The target is a CENP-V/GFA domain-containing protein from leotiomyceta.

Target sequence: MSEGGCFCGKVRYSISGEPVTTALCHCLDCRKISGSTYSTNMLVKEDDFKVLSGNAKTISKTADSNKTITSHFCGDCGSTMWRDGPTFPGLKILKVGTLDDVDALAKAKPTVELFAPTRVEWVNEIPGAAQKQTMS

Starting nanobody, numbered sequentially along the chain: QVQLVETGGGLVQAGGSLRLSCAASGNISSIIGMGWFRQAPGKQRELVAAITRSGKTYYADSVKGRFTISRDNTKGSVYLQMNSLKPEDTAVYYCAALAVTPRVGVERYWGRGTQVTVSS

A model of the two together, with the target as the first chain:
Amino acid sequence: MSEGGCFCGKVRYSISGEPVTTALCHCLDCRKISGSTYSTNMLVKEDDFKVLSGNAKTISKTADSNKTITSHFCGDCGSTMWRDGPTFPGLKILKVGTLDDVDALAKAKPTVELFAPTRVEWVNEIPGAAQKQTMS
Amino acid sequence: QVQLVETGGGLVQAGGSLRLSCAASGNISSIIGMGWFRQAPGKQRELVAAITRSGKTYYADSVKGRFTISRDNTKGSVYLQMNSLKPEDTAVYYCAALAVTPRVGVERYWGRGTQVTVSS
């Protein structure tokens, strides 16, 4: 069991079991959400994910094809902790950097890179990771 | 690998009902969620409804209150009950499954689609 939460500590979550996969996402939305070159994500089954305390705020983006994805963030400190949506039923997309384990990122070498053609030029691809054009 | 087969499409008058079924085969234990998408001529494929293994459901606003998704996890089947059908519901309806796979962790599989035509 692993725990994580937002920067200020008001929203806390736990994960049980093994993650489904770890992925980088190079899409433009992830850049805006993370304020970074890409997001580092741990995909977990929703049955393995639990909010321990606090209430995350949400913001959703719905594409023309009803592809709604919802970001869950702390309303006090702004940390985005997980995303979900009906195009990925049964999954929670966790931001690995919000896990408490100081080695979480080192242990979470991505096996897939999403939106690979959008990767910033000065970022190398991860050897051995699947390179995807889009989300899947 | 997962294979999906849709049935239950056809021609129906406005206000009528249809029930779509999707049977999954292969590694059905790997499926963590299923859903229905539709694509009308000249339009993008859009999500209609989705359901998780735990039974949580999602619906597009355009179908909420009229369509009901349900599933049988033991059979790997998902169903879409479509009531109060309108001509704008005319489309090819595709079953989709989200599965855990060794190659990429998560993979989406599609059926071949079934035509639903709603006449006025």
């Amino acid at each position: 069991m692993s725990e994580g939460g937002c920067f200020c500590g008001k929203v806390r979550y736990s994960i049980s079991g093994e993650p489904v996969t770890t992925a980088l996402c190079h899409c433009l939305d992830c850049r805006k959400i993370s304020g970074s070159t890409y997001s580092t994500n741990m995909l977990v089954k929703e049955d393995d994910f639990k909010v321990l305390s606090g209430n995350a705020k949400t913001i959703s983006k719905t594409a023309d094809s009803n592809k709604t994805i919802t970001s869950h963030f702390c309303g006090d400190c702004g940390s985005t902790m997980w995303r979900d949506g009906p195009t990925f039923p049964g999954l929670k997309i966790l931001k690995v950097g919000t896990l408490d384990d100081v080695d979480a990122l080192a242990k979470a070498k991505p096996t897939v890179e999403l939106f690979a053609p959008t990767r910033v030029e000065w970022v190398n691809e991860i050897p051995g990771a699947a390179q995807k054009q889009t989300m899947s | 690998q997962v294979q999906l087969v849709e049935t239950g499409g056809g021609l129906v008058q406005a206000g009528g009902s249809l029930r779509l079924s999707c049977a999954a085969s292969g590694n059905i234990s790997s499926i963590i969620g299923m859903g229905w998408f539709r694509q009308a001529p000249g339009k993008q494929r859009e999500l209609v409804a989705a359901i998780t293994r735990s039974g949580k459901t999602y619906y597009a606003d355009s179908v909420k209150g009229r369509f009901t998704i349900s599933r049988d996890n033991t059979k790997g089947s998902v169903y879409l009950q479509m009531n109060s059908l309108k001509p704008e519901d005319t489309a090819v309806y595709y079953c989709a499954a989200l599965a855990v796979t060794p190659r990429v962790g998560v993979e989406r599989y599609w059926g071949r689609g079934t035509q639903v035509t709603v006449s006025s």

Every structure and binding outcome described here is a computed prediction, not a measurement.

Design 1 makes the swap Ile32Val in the binder's CDR1 loop, where the isoleucine rests against target Leu91. This variant is predicted to enhance affinity, and it becomes the running best. Val32 keeps Leu91 and also meets target Lys45 and Gly90. Valine is branched next to the backbone like isoleucine but is one carbon smaller, which probably lets the loop settle closer to the target.

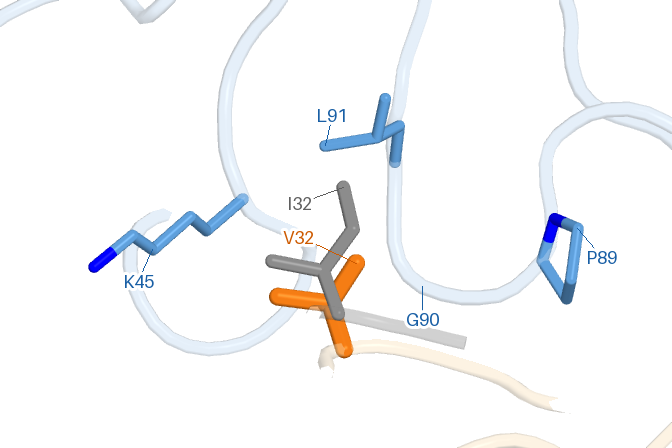
Ile32Val beside target Lys45, Pro89, Gly90 and Leu91, with the old side chain in gray, the new one in orange and target residues in blue. Each close-up shows one of several predicted models, with close polar atoms joined by dashes; a bond that most other predictions lack is treated as absent in the text.

Design 2 pairs Ala50Leu with Ser54Phe in CDR2. Binder Ala50 lies against target Pro86 and Pro89, and Ser54 hydrogen-bonds to target Glu46. If these swaps were made, binding would probably be severely compromised, so neither is kept. No reliable bound arrangement emerges. Leucine may crowd the prolines, and phenylalanine has no hydroxyl to offer the glutamate, but either could be responsible.

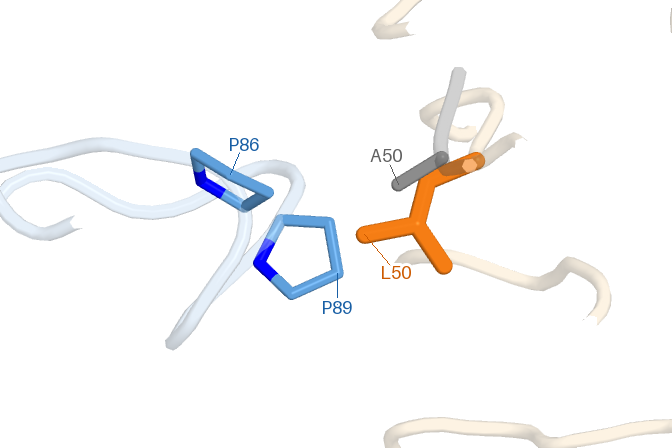
Ala50Leu beside target Pro86 and Pro89.

Design 3 combines Val32Leu and Ser54Asp, changing the binder's contact with target Lys45, Gly90 and Leu91 and its hydrogen bond to target Glu46. Introducing the pair sharply decreases predicted affinity, and the running best stands. The binder's placement becomes uncertain. Aspartate would put a negative charge beside a glutamate, while leucine moves the branch point outward, so there are plausible problems at both sites.

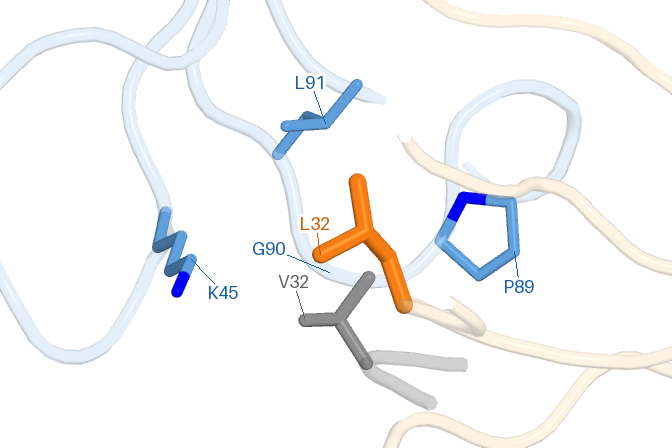
Val32Leu beside target Lys45, Pro89, Gly90 and Leu91.

Design 4 makes Tyr58Val in CDR2 and Arg108Gln in CDR3. The tyrosine covers target Gly85 and Pro86, and the arginine hydrogen-bonds to the backbone of target Thr87. The call for this pair is that predicted binding is far down, and it is dropped. The modelled complex is too uncertain to read. Both replacements are shorter, and either may fail to reach this target loop.

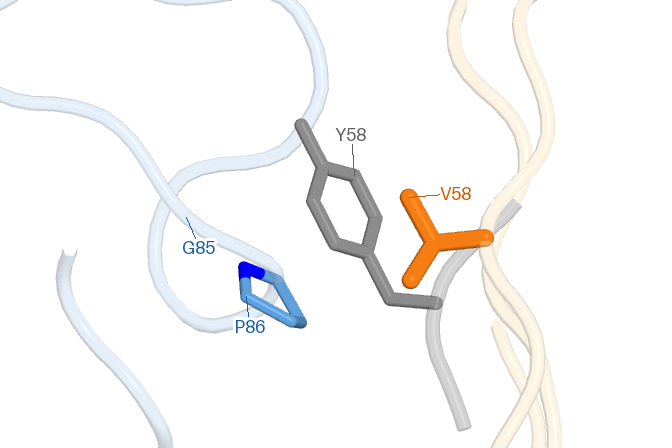
Tyr58Val beside target Gly85 and Pro86.

Design 5 tries Val32Ser with Gly105Ala. Binder Val32 sits against target Lys45, Gly90 and Leu91, while Gly105 in CDR3 only grazes target Val20. Carrying both swaps, the binder is predicted to be greatly impaired relative to the running best, which stays in place. It finds no convincing fit. Serine gives up nonpolar surface, and alanine may restrict a backbone shape that glycine allows; their effects cannot be separated.

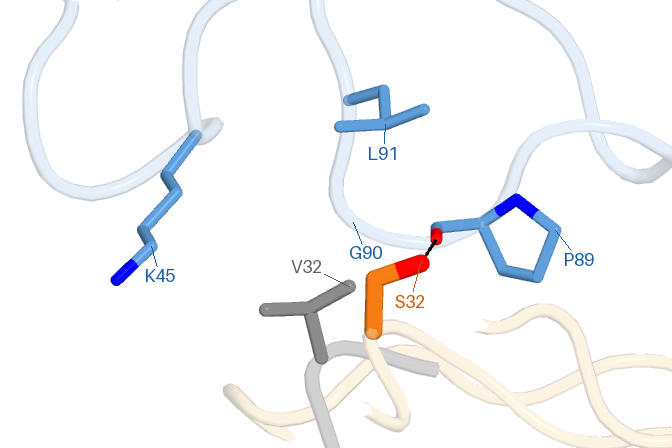
Val32Ser beside target Lys45, Pro89, Gly90 and Leu91.

Design 6 makes Leu98Ile in CDR3, where the leucine nestles against target Phe88, Pro89 and Leu91. The variant is predicted to enhance affinity and joins Val32 in the running best. Ile98 touches the same residues, and the gains appear elsewhere: binder Arg53 forms a salt bridge with target Asp47, binder Val106 meets target Phe88, and binder Arg108 leans on target Thr87. Isoleucine's earlier branch may steady the loop while preserving the hydrophobic contact.

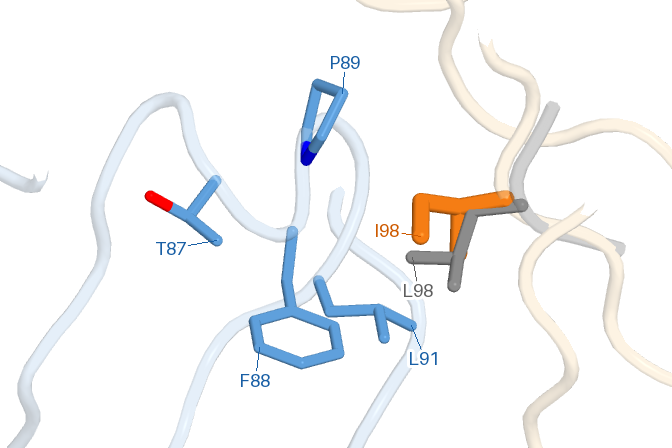
Leu98Ile beside target Thr87, Phe88, Pro89 and Leu91.

Design 7 makes Val32His, at the binder's contact with target Lys45, Gly90 and Leu91. With this swap, binding would probably be badly compromised, so valine stays. The prediction cannot place the binder with confidence. A polar ring seems a poor match for a spot that suits a compact nonpolar group.

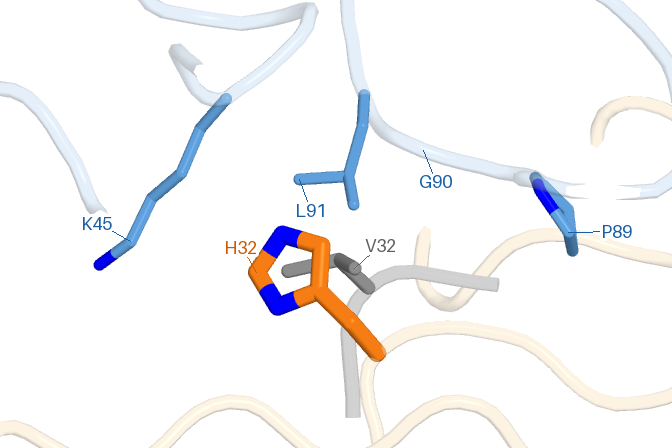
Val32His beside target Lys45, Pro89, Gly90 and Leu91.

Design 8 pairs Gly33Leu in CDR1 with Ala50Tyr. Binder Gly33 just brushes target Pro89, and Ala50 rests on that proline and Pro86. Introducing them greatly decreases predicted affinity, and both are discarded. No dependable complex forms in the model. These tiny residues probably leave room for the target's loop, and enlarging either could block it. That fits design 2, although Ala50 is not changed alone in either case.

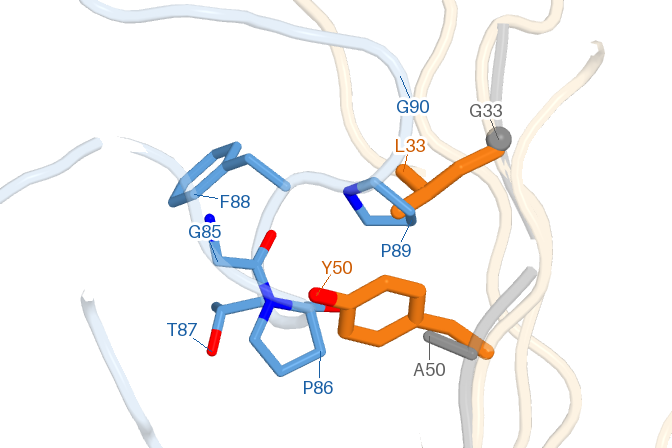
Ala50Tyr and Gly33Leu, laid onto the earlier design's pose, beside the target stretch from Gly85 to Gly90.

Design 9 makes Val100Ile in CDR3, where the valine touches target Val20. Here the call is that predicted binding is steeply down, leaving the running best as it is. Ile100 keeps Val20 and adds target Lys45, but the salt bridges from binder Arg53 to target Asp47 and from binder Lys56 to target Asp84 disappear. The extra carbon may nudge the binder out of position, so a local gain comes at a cost elsewhere.

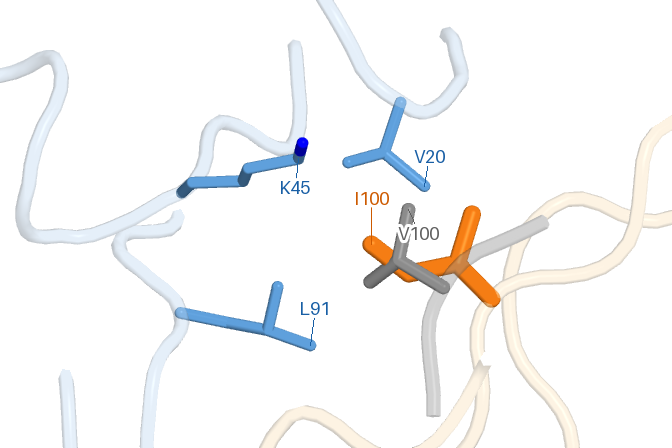
Val100Ile beside target Val20, Lys45 and Leu91.

Design 10 combines Gly105Asn and Arg108Gln. The glycine skims target Val20, and the arginine lies along target Thr87 and hydrogen-bonds to its backbone. Carrying these swaps, the binder is much impaired in predicted binding, and neither goes forward. Asn105 makes no lasting contact, and Gln108 hardly reaches Thr87. Binder Val104 picks up target Val20, while binder Ala60 leaves target Asn66. The lost hydrogen bond is a likely contributor, though asparagine may also disturb the loop.

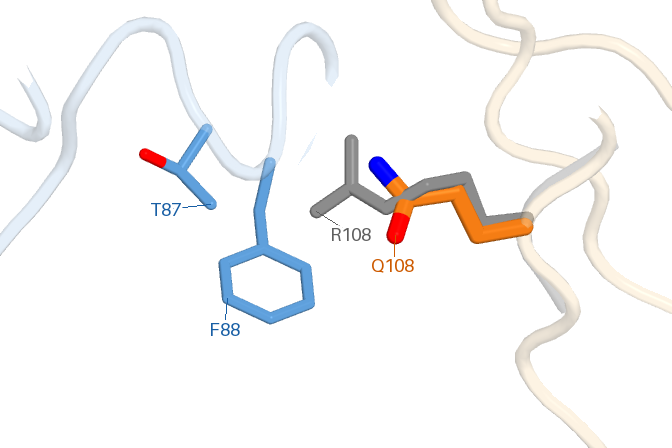
Arg108Gln beside target Thr87 and Phe88.

Design 11 makes Val32Leu on its own, again where the binder meets target Lys45, Gly90 and Leu91. The variant is predicted to lower affinity greatly and is set aside. Leu32 keeps these partners, and binder Leu47 gains target Thr87. However, binder Lys56 loses its salt bridge to target Asp84, and binder Val106 and Arg108 no longer press against target Phe88 and Thr87. Leucine's bulk probably shifts the interface, and it could by itself account for design 3.

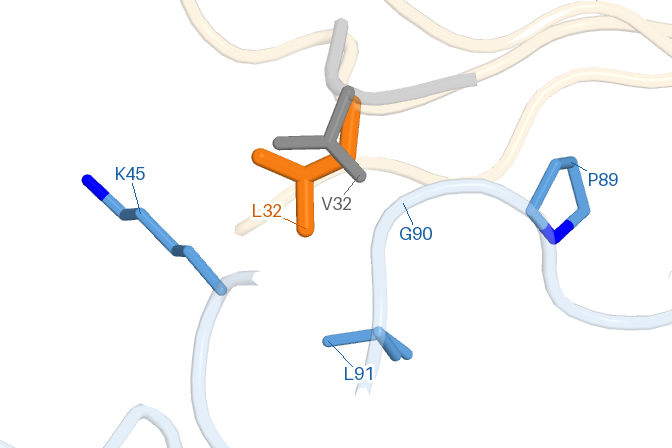
Val32Leu beside target Lys45, Pro89, Gly90 and Leu91.

Design 12 makes Tyr58Leu and Arg108Tyr. In the running best, binder Tyr58 hydrogen-bonds to target Thr68 and lies against it and Pro86, while Arg108 holds target Thr87. Were these swaps made, binding would probably be heavily compromised, so the original residues remain. The binder has no well-defined position. Leucine lacks tyrosine's ring and hydroxyl, and tyrosine lacks arginine's flexibility and charge; either loss may matter.

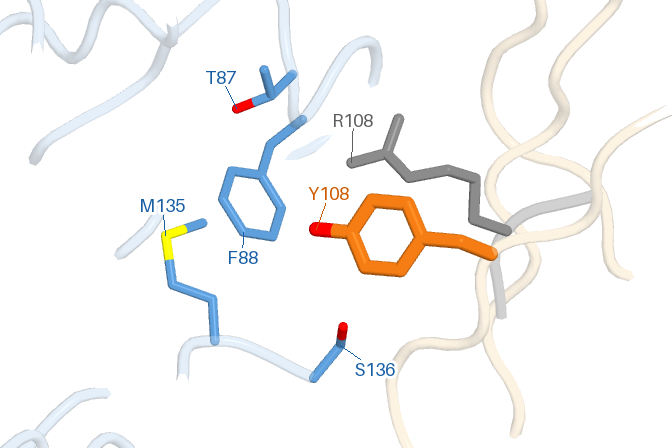
Arg108Tyr beside target Thr87, Phe88, Met135 and Ser136.

Design 13 makes Arg108Phe alone, replacing the binder side chain that rests on target Thr87 and bonds to its backbone. Introducing it strongly decreases predicted affinity, and arginine is retained. Phe108 scarcely touches Thr87, and binder Val106 loses target Phe88. Together with the glutamine and tyrosine designs, this suggests that the site needs a long, flexible hydrogen-bond donor.

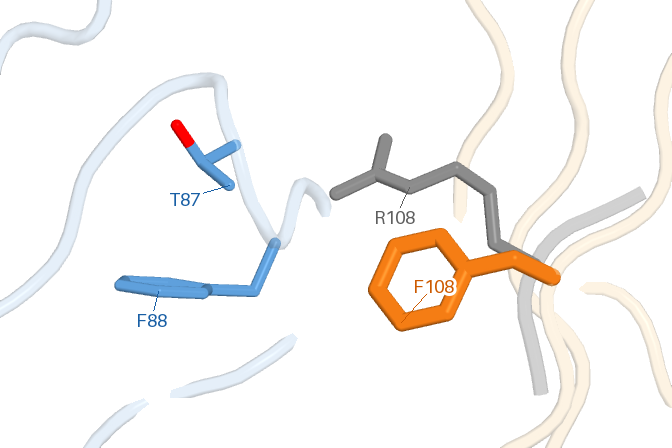
Arg108Phe beside target Thr87 and Phe88.

Design 14 makes Ile98Ser, where the binder's isoleucine sits among target Phe88, Pro89 and Leu91. The call is a large fall in predicted binding, so Ile98 stays. No trustworthy bound structure results. A small polar side chain probably leaves this hydrophobic patch uncovered, whereas leucine and isoleucine both fill it.

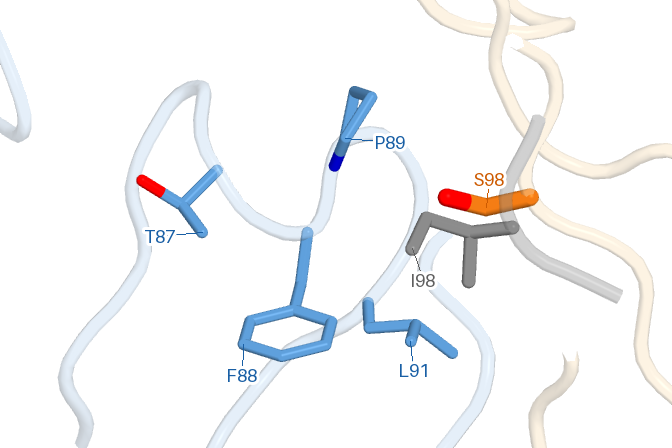
Ile98Ser beside target Thr87, Phe88, Pro89 and Leu91.

Design 15 pairs Gly33Ser with Arg53Ser. Binder Gly33 lightly touches target Pro89, and Arg53 in CDR2 forms the salt bridge with target Asp47. Carrying the pair, the binder is predicted to be impaired, though less severely than in design 14, and the running best holds. Ser33 contacts Pro89 and hydrogen-bonds to its backbone, binder Tyr58 also reaches Pro89, and Ser53 hydrogen-bonds to Asp47. But framework Leu47 of the binder loses its backbone hydrogen bonds to target Ser65 and Asn66, along with its packing on Asn66. The new contacts apparently do not make up for that and the lost charge pair.

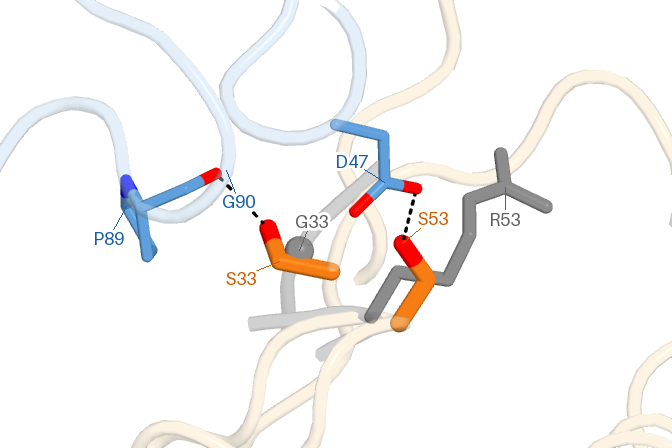
Gly33Ser and Arg53Ser beside target Asp47, Pro89 and Gly90.

Design 16 combines Ser54Ala and Ile98Pro. The serine hydrogen-bonds to target Glu46, and the isoleucine covers target Phe88, Pro89 and Leu91. This variant is predicted to lower affinity by a wide margin and is not kept. The model settles on no clear arrangement. Alanine removes the hydroxyl, while proline shrinks the hydrophobic contact and may distort the backbone, so either could be the cause.

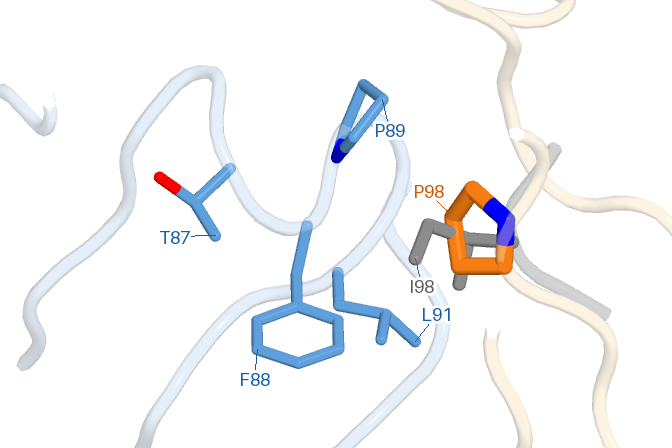
Ile98Pro beside target Thr87, Phe88, Pro89 and Leu91.

Design 17 makes Thr52Ser in CDR2 and Val106Tyr in CDR3. The threonine hydrogen-bonds to target Glu46 and rests against it, Pro89 and Gly90; the valine touches target Phe88 and Leu91. If both swaps were made, binding would probably be improved, and this becomes the running best. Ser52 keeps the hydrogen bond but gives up the packing, and Tyr106 keeps Leu91 while trading Phe88 for target Leu43. Binder Arg103 gains packing and a salt bridge with target Glu18, plus a backbone hydrogen bond with Pro19, although binder Arg108 no longer leans on Thr87. The larger ring may reseat CDR3 along this edge of the target, but neither swap can be credited alone.

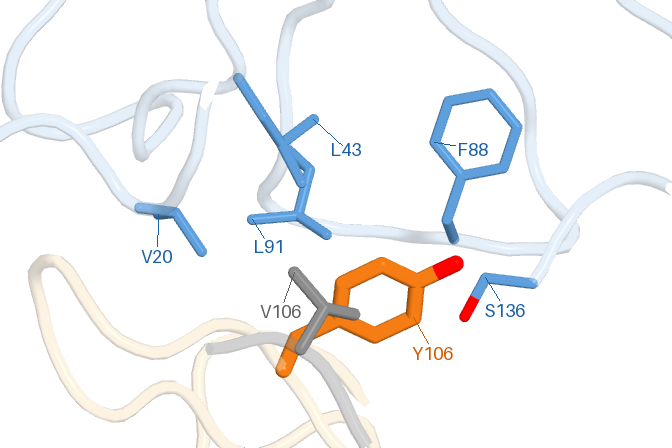
Val106Tyr beside target Val20, Leu43, Phe88, Leu91 and Ser136.

Design 17 is the best overall, carrying Ile32Val, Thr52Ser, Leu98Ile and Val106Tyr. It is predicted to bind far better than the starting nanobody, with a confidently modelled interface.

Final sequence: QVQLVETGGGLVQAGGSLRLSCAASGNISSIVGMGWFRQAPGKQRELVAAISRSGKTYYADSVKGRFTISRDNTKGSVYLQMNSLKPEDTAVYYCAAIAVTPRVGYERYWGRGTQVTVSS

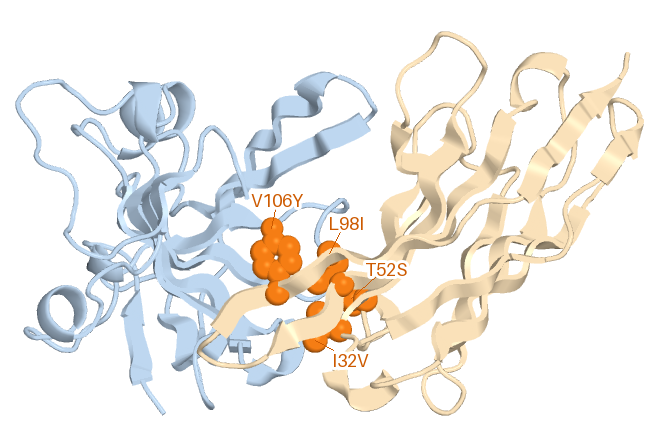
The whole final complex, with the target in pale blue, the binder in pale orange and the side chains that differ from the start as orange spheres.

The predictions favor a binder that covers target Phe88, Pro89 and Leu91 with closely fitted hydrophobic side chains: isoleucine at binder position 98 and valine at 32, with Tyr106 extending the cover to target Leu43. Valine is preferred at 100, beside target Val20 and Lys45. Small residues at 33 and 50 and a tyrosine at 58 appear to suit the target's prolines, though that evidence comes from paired swaps.

Around this core, the favored binder offers hydroxyls at 52 and 54 to target Glu46, arginines at 53 and 103 to target Asp47 and Glu18, and Arg108 to the backbone of target Thr87. The backbone of binder residues 103 to 105 pairs with target Pro19 and Val20, while framework residues 44 to 47 and Ala60 hold target Ser65 and Asn66. The predictions most clearly disfavor extra bulk at 32 or 100, a small polar residue at 98 and phenylalanine at 108, and they warn against gaining a local contact at the expense of the wider interface.